The target was the ribosomal subunit interface protein from Pseudomonadota.

Target sequence: MQIQLNTDRNIHGDDRMAEIARGIVTAGLGSLAGRLTRVEVHLQDVNGHKGGPDDIRCAMEARPEGLQPLSVTETAASVEAALKGATAKLRRVLESTFGKHDTRHPH

Starting nanobody, numbered sequentially along the chain: QVQLQESGGGLVQPGGSLTLSCAASGYTRRIFVYGWFRQAPGKENEGVAAIYVDFGATTYADSVKGRFTISRDNAKDTVYLRMNSLKPEDTAIYYCASTRLLSSKRSDMQYWGQGTQVTVSS

The two are predicted to dock like this:
Amino acid sequence: MQIQLNTDRNIHGDDRMAEIARGIVTAGLGSLAGRLTRVEVHLQDVNGHKGGPDDIRCAMEARPEGLQPLSVTETAASVEAALKGATAKLRRVLESTFGKHDTRHPH
Amino acid sequence: QVQLQESGGGLVQPGGSLTLSCAASGYTRRIFVYGWFRQAPGKENEGVAAIYVDFGATTYADSVKGRFTISRDNAKDTVYLRMNSLKPEDTAIYYCASTRLLSSKRSDMQYWGQGTQVTVSS
């Protein structure tokens, strides 16, 4: 699974930030990561120099093998919360997408 | 505006220990990275250690790995650099810096302290 980090001009990120984001996304997706070819992560400071709650927006687009891309968005007061929240949303959408009826489901 | 004030510098013997503090004040809500930088006479300013506030993730220059530790007290807006096993080549002015960017690069630092002198000598 390839992870690509994009940031807007207001919260320019470096290679170390990309490594941190990769760690969070990989940990939060767990075994589902093996079914994805790519995850694009977009971080945005939606208020710029303004104050306010939920200033950080994280959008993620996942590319499951053989399926259409899936997208989620999370806003939060911190970069970590936005990344973790978006990853959790993505995991839930992927579980729903992949976790259709297991033929072994009893009865 | 953010102000940074370093303290804790001084003279120490080789092999000794010292802890630097950096108190941040003003509008610190949007600071994402704190870093320690140093400049020895005749040398370029170099990054020593950085901490990404939200994650607690840290990074270190190879020359200080295993000897220096950066940490942050969230309640006090204070960043520390614990320096162990000090060597004469650690002699420098140490600067605290911070940024609203998600980067630990020196060129991305937006706010700088005035520096504190660390001298490692017999």

All structures and effects on binding described here came from computational prediction, not from experiments.

## Design 1: D54V

D54V, in the nanobody's CDR2 loop, was predicted to weaken binding. It replaced a charged side chain with a small hydrophobic one. Neither version could be placed reliably on the target, so no contacts explained the difference. The starting nanobody remained the template, the best design so far and the base for the next mutation.

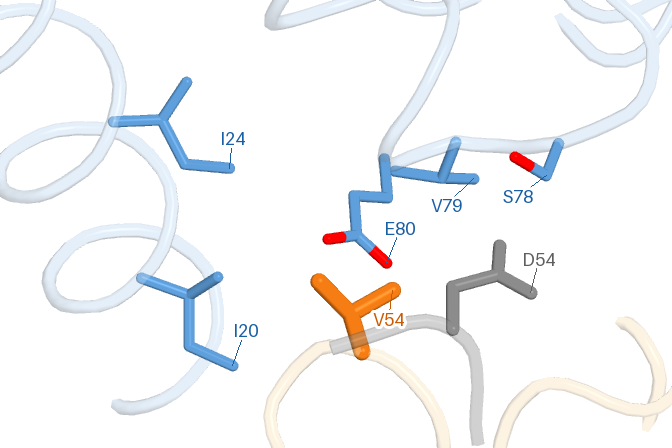
D54V near the target's Ile20, Val79 and Glu80, with the old side chain gray, the new one orange and target residues blue. Each close-up shows one of several predicted models, with close polar atoms joined by dashes; the description keeps to bonds found in a majority of the models.

## Design 2: L102F

In CDR3, L102F was predicted to be harmful. Phenylalanine kept the position hydrophobic but added a larger, rigid ring. The binding geometry stayed uncertain, leaving the cause unknown, and Leu102 was retained.

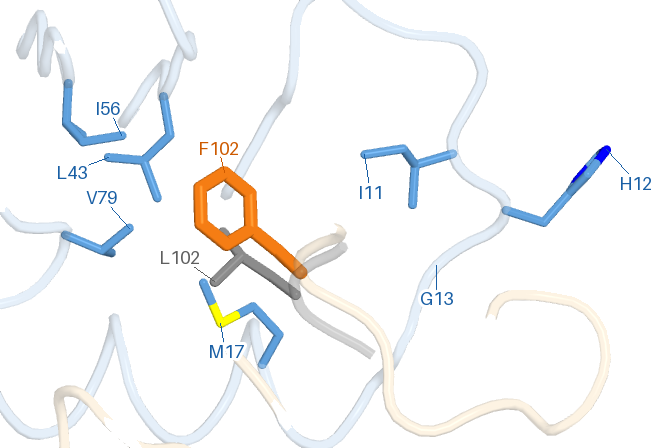
L102F with the target's Ile11, Met17 and Val79.

## Design 3: D54H+A57F

Together, D54H+A57F were predicted to diminish binding. Both put rings into CDR2, and the first also removed a negative charge. With no dependable complex before or after, neither could be singled out, and both were dropped.

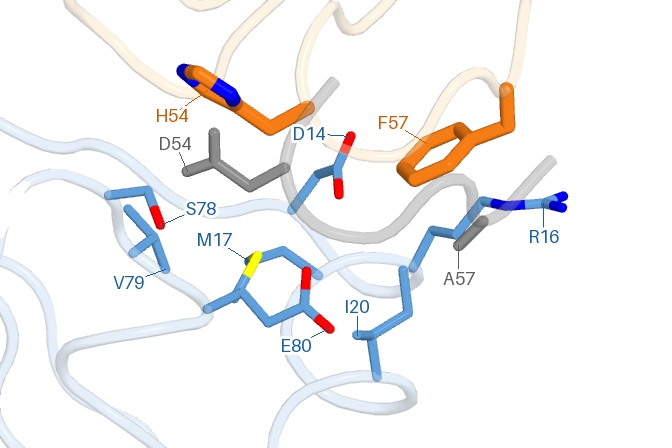
D54H+A57F near the target's Arg16, Met17, Ile20 and Glu80.

## Design 4: S104R

The CDR3 mutation S104R was predicted to strengthen binding, and the nanobody now took up a well-defined position. Arg104 formed salt bridges with the target's Asp14 and Asp15, hydrogen-bonded to Asp14 through its backbone and rested against Arg16. Serine is short and neutral, so a long, positive side chain probably supplied an anchor on this acidic patch. This design became the template.

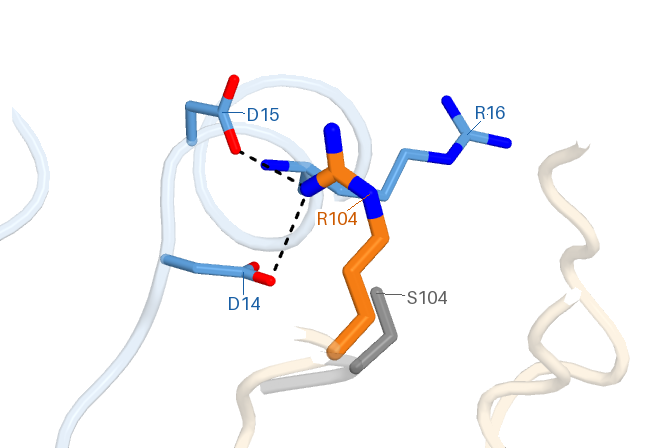
S104R beside the target's Asp14, Asp15 and Arg16.

## Design 5: R30M+F55A

R30M+F55A was predicted to weaken binding severely. In the template, Arg30 of CDR1 formed salt bridges with the target's Asp45 and Asp55. The nanobody's Phe55, in CDR2, lay against the target's helices at Met17, Ile20, Ile24, Val79, Glu80 and Leu83. Removing the charge and the hydrophobic ring left no reliable complex. Either loss could have been responsible, and the pair was discarded.

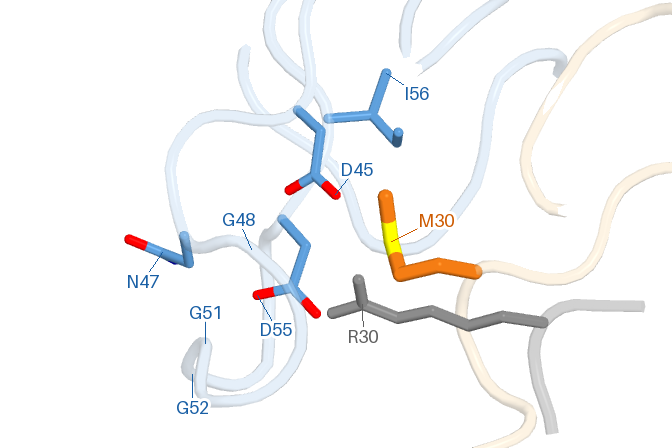
The R30M mutation near the target's Asp45 and Asp55.

## Design 6: R30T

On its own, R30T was predicted to be very harmful. Short, neutral threonine could not reproduce arginine's salt bridges to the target's Asp45 and Asp55, and the nanobody's placement became uncertain. This suggested that charge, reach or both mattered here, even with its Phe55 intact. Arg30 stayed.

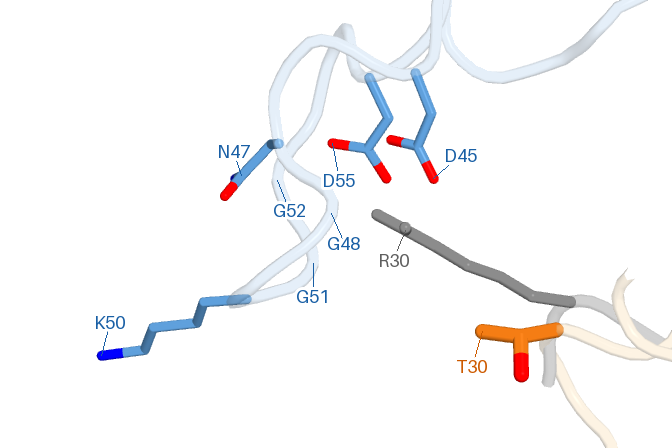
R30T laid onto the template's pose, near the target's Asp45 and Asp55.

## Design 7: A57D+R104Y

A steep fall in binding was predicted for A57D+R104Y. The nanobody's Ala57 had touched the target's Ile20, a poor neighbor for a charged aspartate. Tyrosine at 104, meanwhile, could not replace arginine's salt bridges to the target's Asp14 and Asp15. No trustworthy complex remained to separate these explanations, and the template was unchanged.

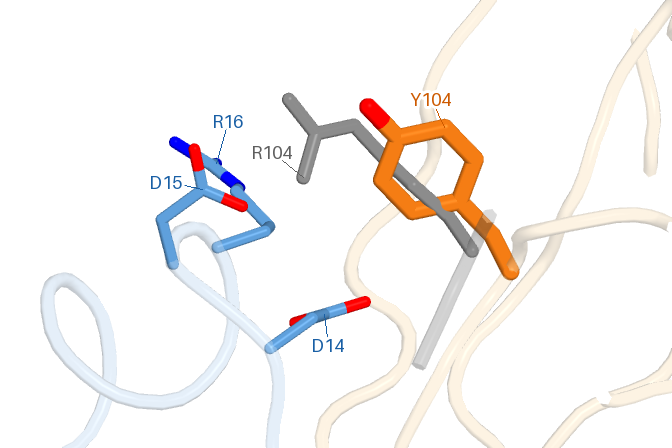
The R104Y mutation with the target's Asp14, Asp15 and Arg16.

## Design 8: R30K

R30K was predicted to be harmless, with no clear gain. Lys30 gave up the salt bridges to the target's Asp45 and Asp55 and instead hydrogen-bonded to the backbone of Ala77. Since lysine was tolerated where threonine was not, a long, positive side chain seemed to matter more than any particular partner. The template kept arginine.

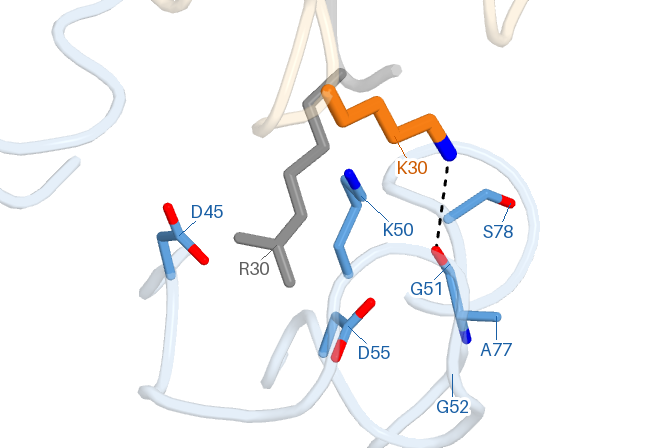
R30K among the target's Asp45, Asp55 and Ala77.

## Design 9: D108N

Neutralizing a CDR3 charge with D108N was predicted to diminish binding. Both aspartate and asparagine only grazed the target's His12. Elsewhere, the nanobody's Leu102 traded its backbone hydrogen bond with His12 for one with the target's Ile11. That shift may have been unfavorable, but the contacts at 108 did not explain the result. The mutation was not kept.

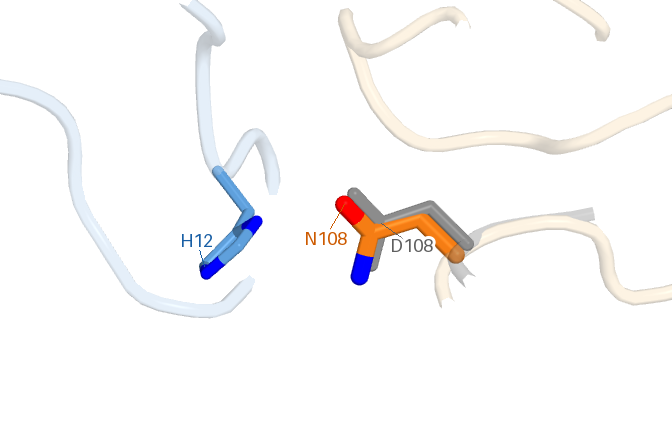
D108N next to the target's His12.

## Design 10: S103N

S103N was predicted to be harmful. Ser103 had sat against the target's Asp14, between the nanobody's Leu102 and Arg104, whose backbones both bonded to that residue. With asparagine, the complex was no longer well defined. The larger side chain may have crowded this closely fitted part of CDR3, and serine was retained.

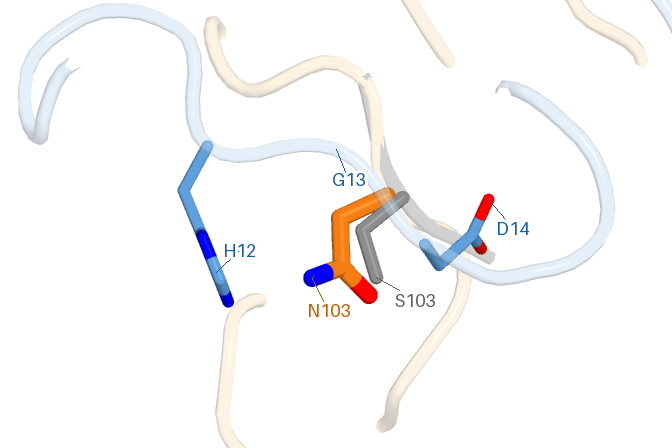
S103N by the target's His12, Gly13 and Asp14.

## Design 11: A57W+L102K

A57W+L102K was predicted to weaken binding greatly. The nanobody's Leu102 had nestled against the target's Ile11, Met17 and Val79 while pairing its backbone with His12 and Asp14. Lysine brought a charge to that hydrophobic site, and tryptophan added bulk where Ala57 had met the target's Ile20. Either could have cost the nanobody its defined position, and neither was carried forward.

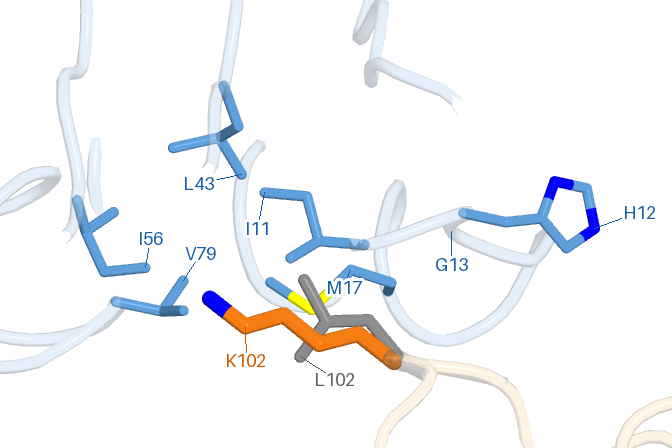
The L102K mutation laid onto the template's pose, near the target's Ile11, Met17 and Val79.

## Design 12: R104T

R104T was predicted to diminish binding sharply. Threonine lacked the length and charge to form salt bridges with the target's Asp14 and Asp15, and the placement became unreliable, as it had been with serine. This single change supported the idea that Arg104 was an anchor, and it stayed in the template.

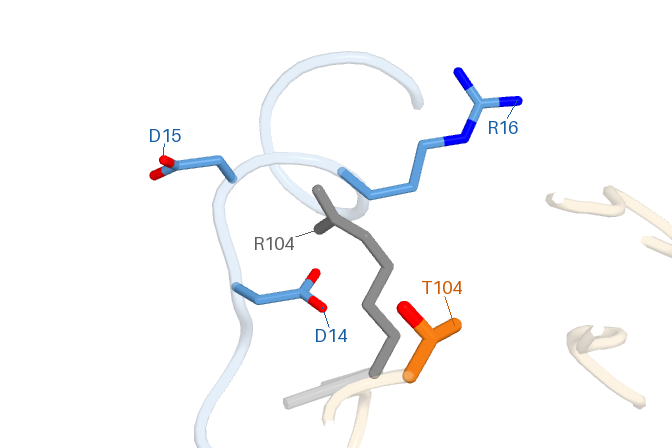
R104T with the target's Asp14, Asp15 and Arg16.

## Design 13: L101H

L101H, also in CDR3, was predicted to boost binding. Leucine had simply leaned on the target's His12. Histidine kept that contact, reached Ile11 and added a hydrogen bond to the His12 backbone. The nanobody's Phe32 and Asp108 also settled against the target's Ile56 and His12, respectively. A ring able to both pack and hydrogen-bond probably suited the exposed backbone of this target loop. The design became the new template.

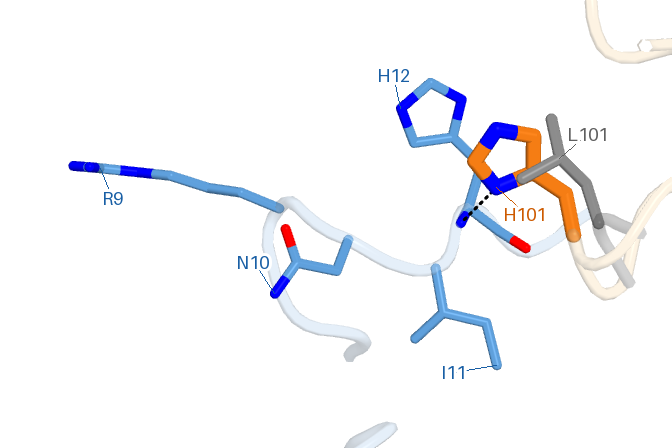
L101H along the target's Asn10, Ile11 and His12.

## Design 14: R30K

On this template, R30K was predicted to leave binding essentially unchanged. Lys30 kept the salt bridge to the target's Asp55 but lost arginine's links to Asp45 and the Gly48 backbone. The nanobody's Asp54 also lost a hydrogen bond to the target's Glu80 backbone. Keeping a long, positive side chain again appeared sufficient, but offered no reason to replace Arg30.

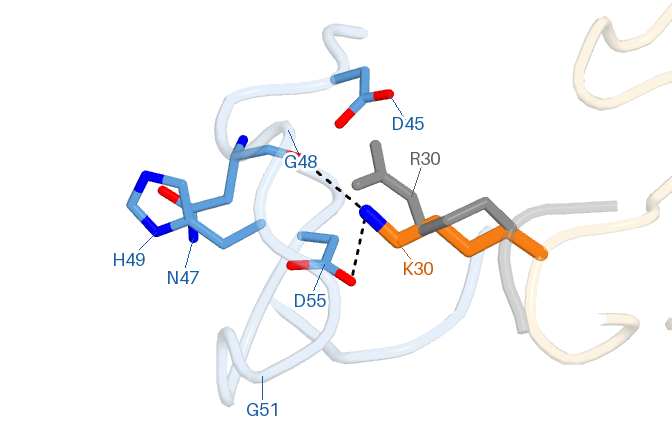
R30K near the target's Asp45, Gly48 and Asp55.

## Design 15: R30K+F55M

The combination R30K+F55M was predicted to be harmless. Lys30 held salt bridges with the target's Asp45 and Asp55, though not the bond to Gly48. The nanobody's Met55 preserved phenylalanine's contacts with the target's Met17, Ile20, Val79 and Glu80, but not Ile24 or Leu83. Elsewhere, the backbone of its Thr58 bonded to the target's Arg16, while its Phe32 left Ile11. A flexible hydrophobic chain apparently could stand in for the ring, though without a gain the template stayed as it was.

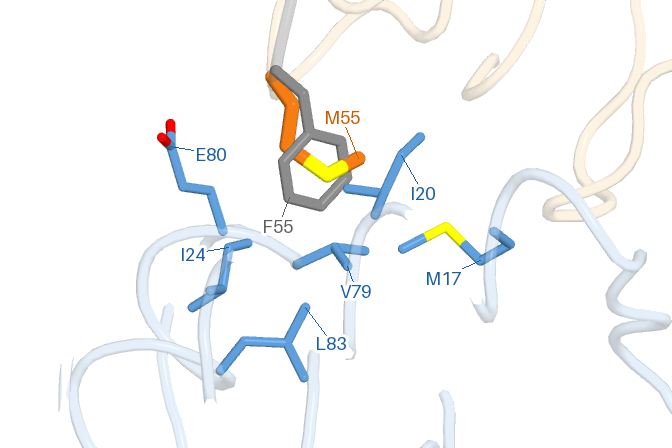
The F55M mutation with the target's Met17, Ile20, Ile24, Val79, Glu80 and Leu83.

## Design 16: Y52F

Y52F, which removed only a hydroxyl group from CDR2, was predicted to be severely harmful. Tyr52 had hydrogen-bonded to the target's Asp14 while lying against Arg16 and Ile20. Phenylalanine kept the ring, yet no dependable complex remained. The hydroxyl's bond to Asp14 was therefore probably important, and tyrosine was retained.

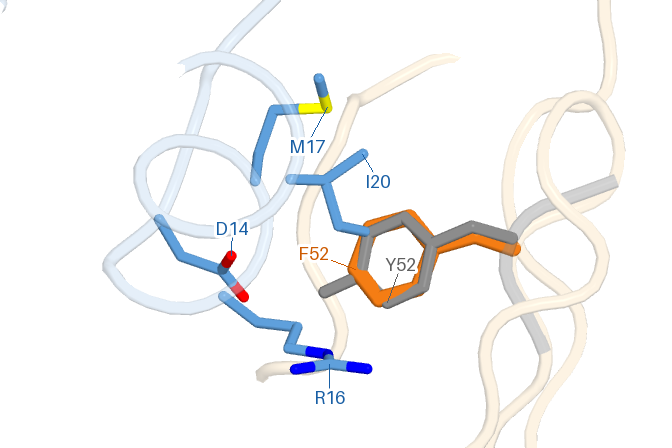
Y52F beside the target's Asp14, Arg16 and Ile20.

## Design 17: D54V+F55M

D54V+F55M was predicted to strengthen binding greatly. The nanobody's Asp54 had hydrogen-bonded to the backbone of the target's Val79 and Glu80. Val54 instead lay against Met17, Ile20, Val79 and Glu80, taking over much of the surface that Phe55 had covered. Met55 contacted Ile24 and Glu80 and bonded to the latter through its own backbone. The nanobody's Tyr52 also packed against the target's Asp14, and the backbone of Thr58 bonded to Arg16.

The pair may have covered the hydrophobic face of the helices better while removing a negative charge near Glu80. Neither mutation was tried alone on this template, and D54V had been predicted to harm the starting nanobody, so the benefit seemed to depend on context. Both entered the template.

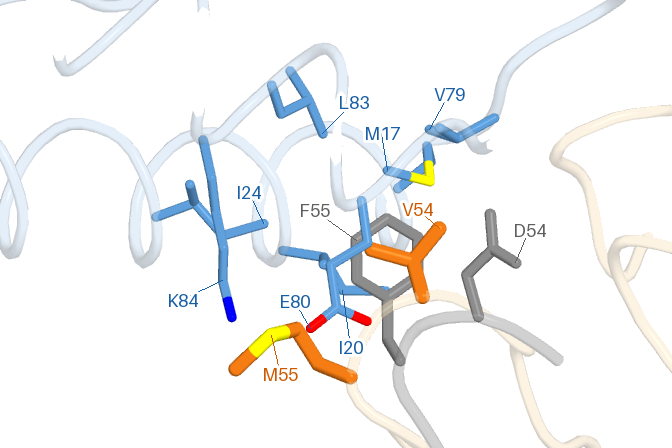
D54V+F55M against the target's Met17, Ile20, Ile24, Val79 and Glu80.

## Design 18: V53D+D108Y

V53D+D108Y was predicted to be helpful. Position 53, in CDR2, only brushed the target's Glu80 with either side chain. Tyr108 lay against the target's His12, giving up a hydrogen bond that Asp108 had made in this template but offering a broad ring for packing. CDR1 also shifted: Arg29 gained a salt bridge to the target's Asp45 and a bond to the Asn47 backbone, while Arg30 lost its salt bridge to Asp55 and met Ser78. The gain could not be assigned to either mutation, and both were carried forward.

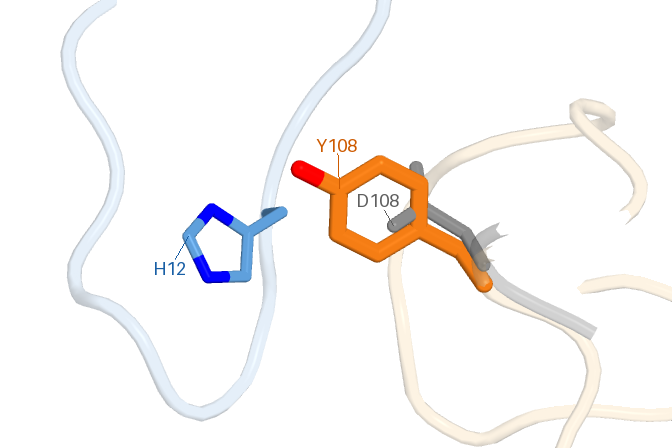
The D108Y mutation beside the target's His12.

## Design 19: R29W+H101F

A large drop in binding was predicted for R29W+H101F. Trp29 touched the target's Gly48 but lost arginine's salt bridges to Asp45 and Asp55 and its bond to Asn47. Phe101 still lay along the target's Asn10 to His12, but could not make histidine's hydrogen bonds to that backbone.

The nanobody's Arg100 also lost its salt bridge to Asp45, and new bonds from its Arg30 to Gly48 and Asp55, and from Leu102 to Ile11, did not compensate. Both mutations exchanged polar bonds for packing, a likely cause of the drop, although their shares were unknown. The template was kept.

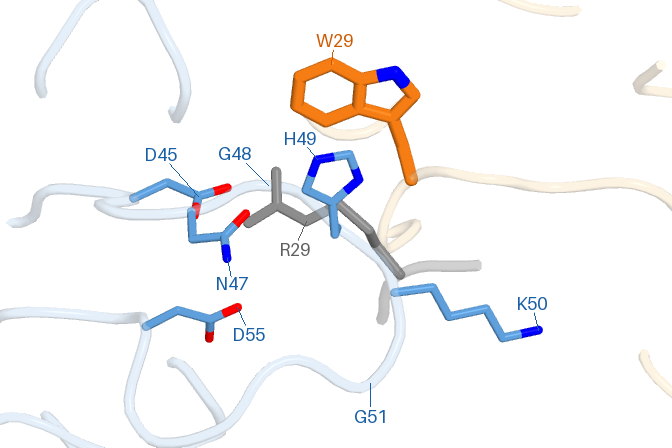
The R29W mutation near the target's Asp45, Asn47, Gly48 and Asp55.

## The final design

Design 18 was the best overall. It carried V53D+D54V+F55M+L101H+S104R+D108Y, had a confidently modelled interface and was predicted to bind far more strongly than the starting nanobody.

Final sequence: QVQLQESGGGLVQPGGSLTLSCAASGYTRRIFVYGWFRQAPGKENEGVAAIYDVMGATTYADSVKGRFTISRDNAKDTVYLRMNSLKPEDTAIYYCASTRHLSRKRSYMQYWGQGTQVTVSS

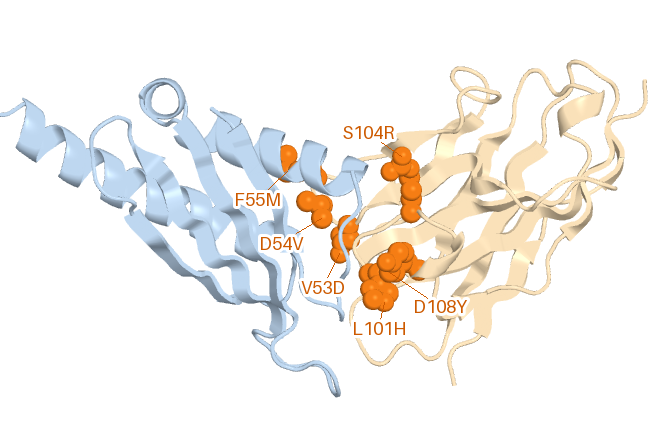
The final complex, with the target pale blue, the nanobody pale orange and side chains that differ from the start as orange spheres.

## What the target wanted from a binder

The predictions favored positive charge facing the target's acidic patches. The nanobody's Arg104 engaged Asp14 and Asp15, while its Arg29 and Arg100 engaged Asp45 and Asp55. Nearby, position 30 accepted arginine or lysine.

Between those patches, the predictions favored medium-sized hydrophobic side chains. The nanobody's Val54 and Met55 covered the target's helices around Met17, Ile20, Ile24 and Val79, and its Leu102 met Ile11, Met17 and Val79.

Along the target's loop from Asn10 to Asp14, hydrogen bonding appeared to matter alongside packing. The predictions favored the nanobody's Tyr52 hydroxyl, a polar ring at 101 and a small serine at 103, with the backbone of Leu102 paired to the loop. Evidence for its Asp53 and Tyr108 was less direct, since they arrived together.

The clearest changes to avoid were short, neutral residues at nanobody positions 30 or 104 and removal of the Tyr52 hydroxyl. Judging mostly from paired mutations, the predictions also disfavored bulk or charge at 57 and 102, alanine at 55, and hydrophobic rings in place of Arg29 and His101.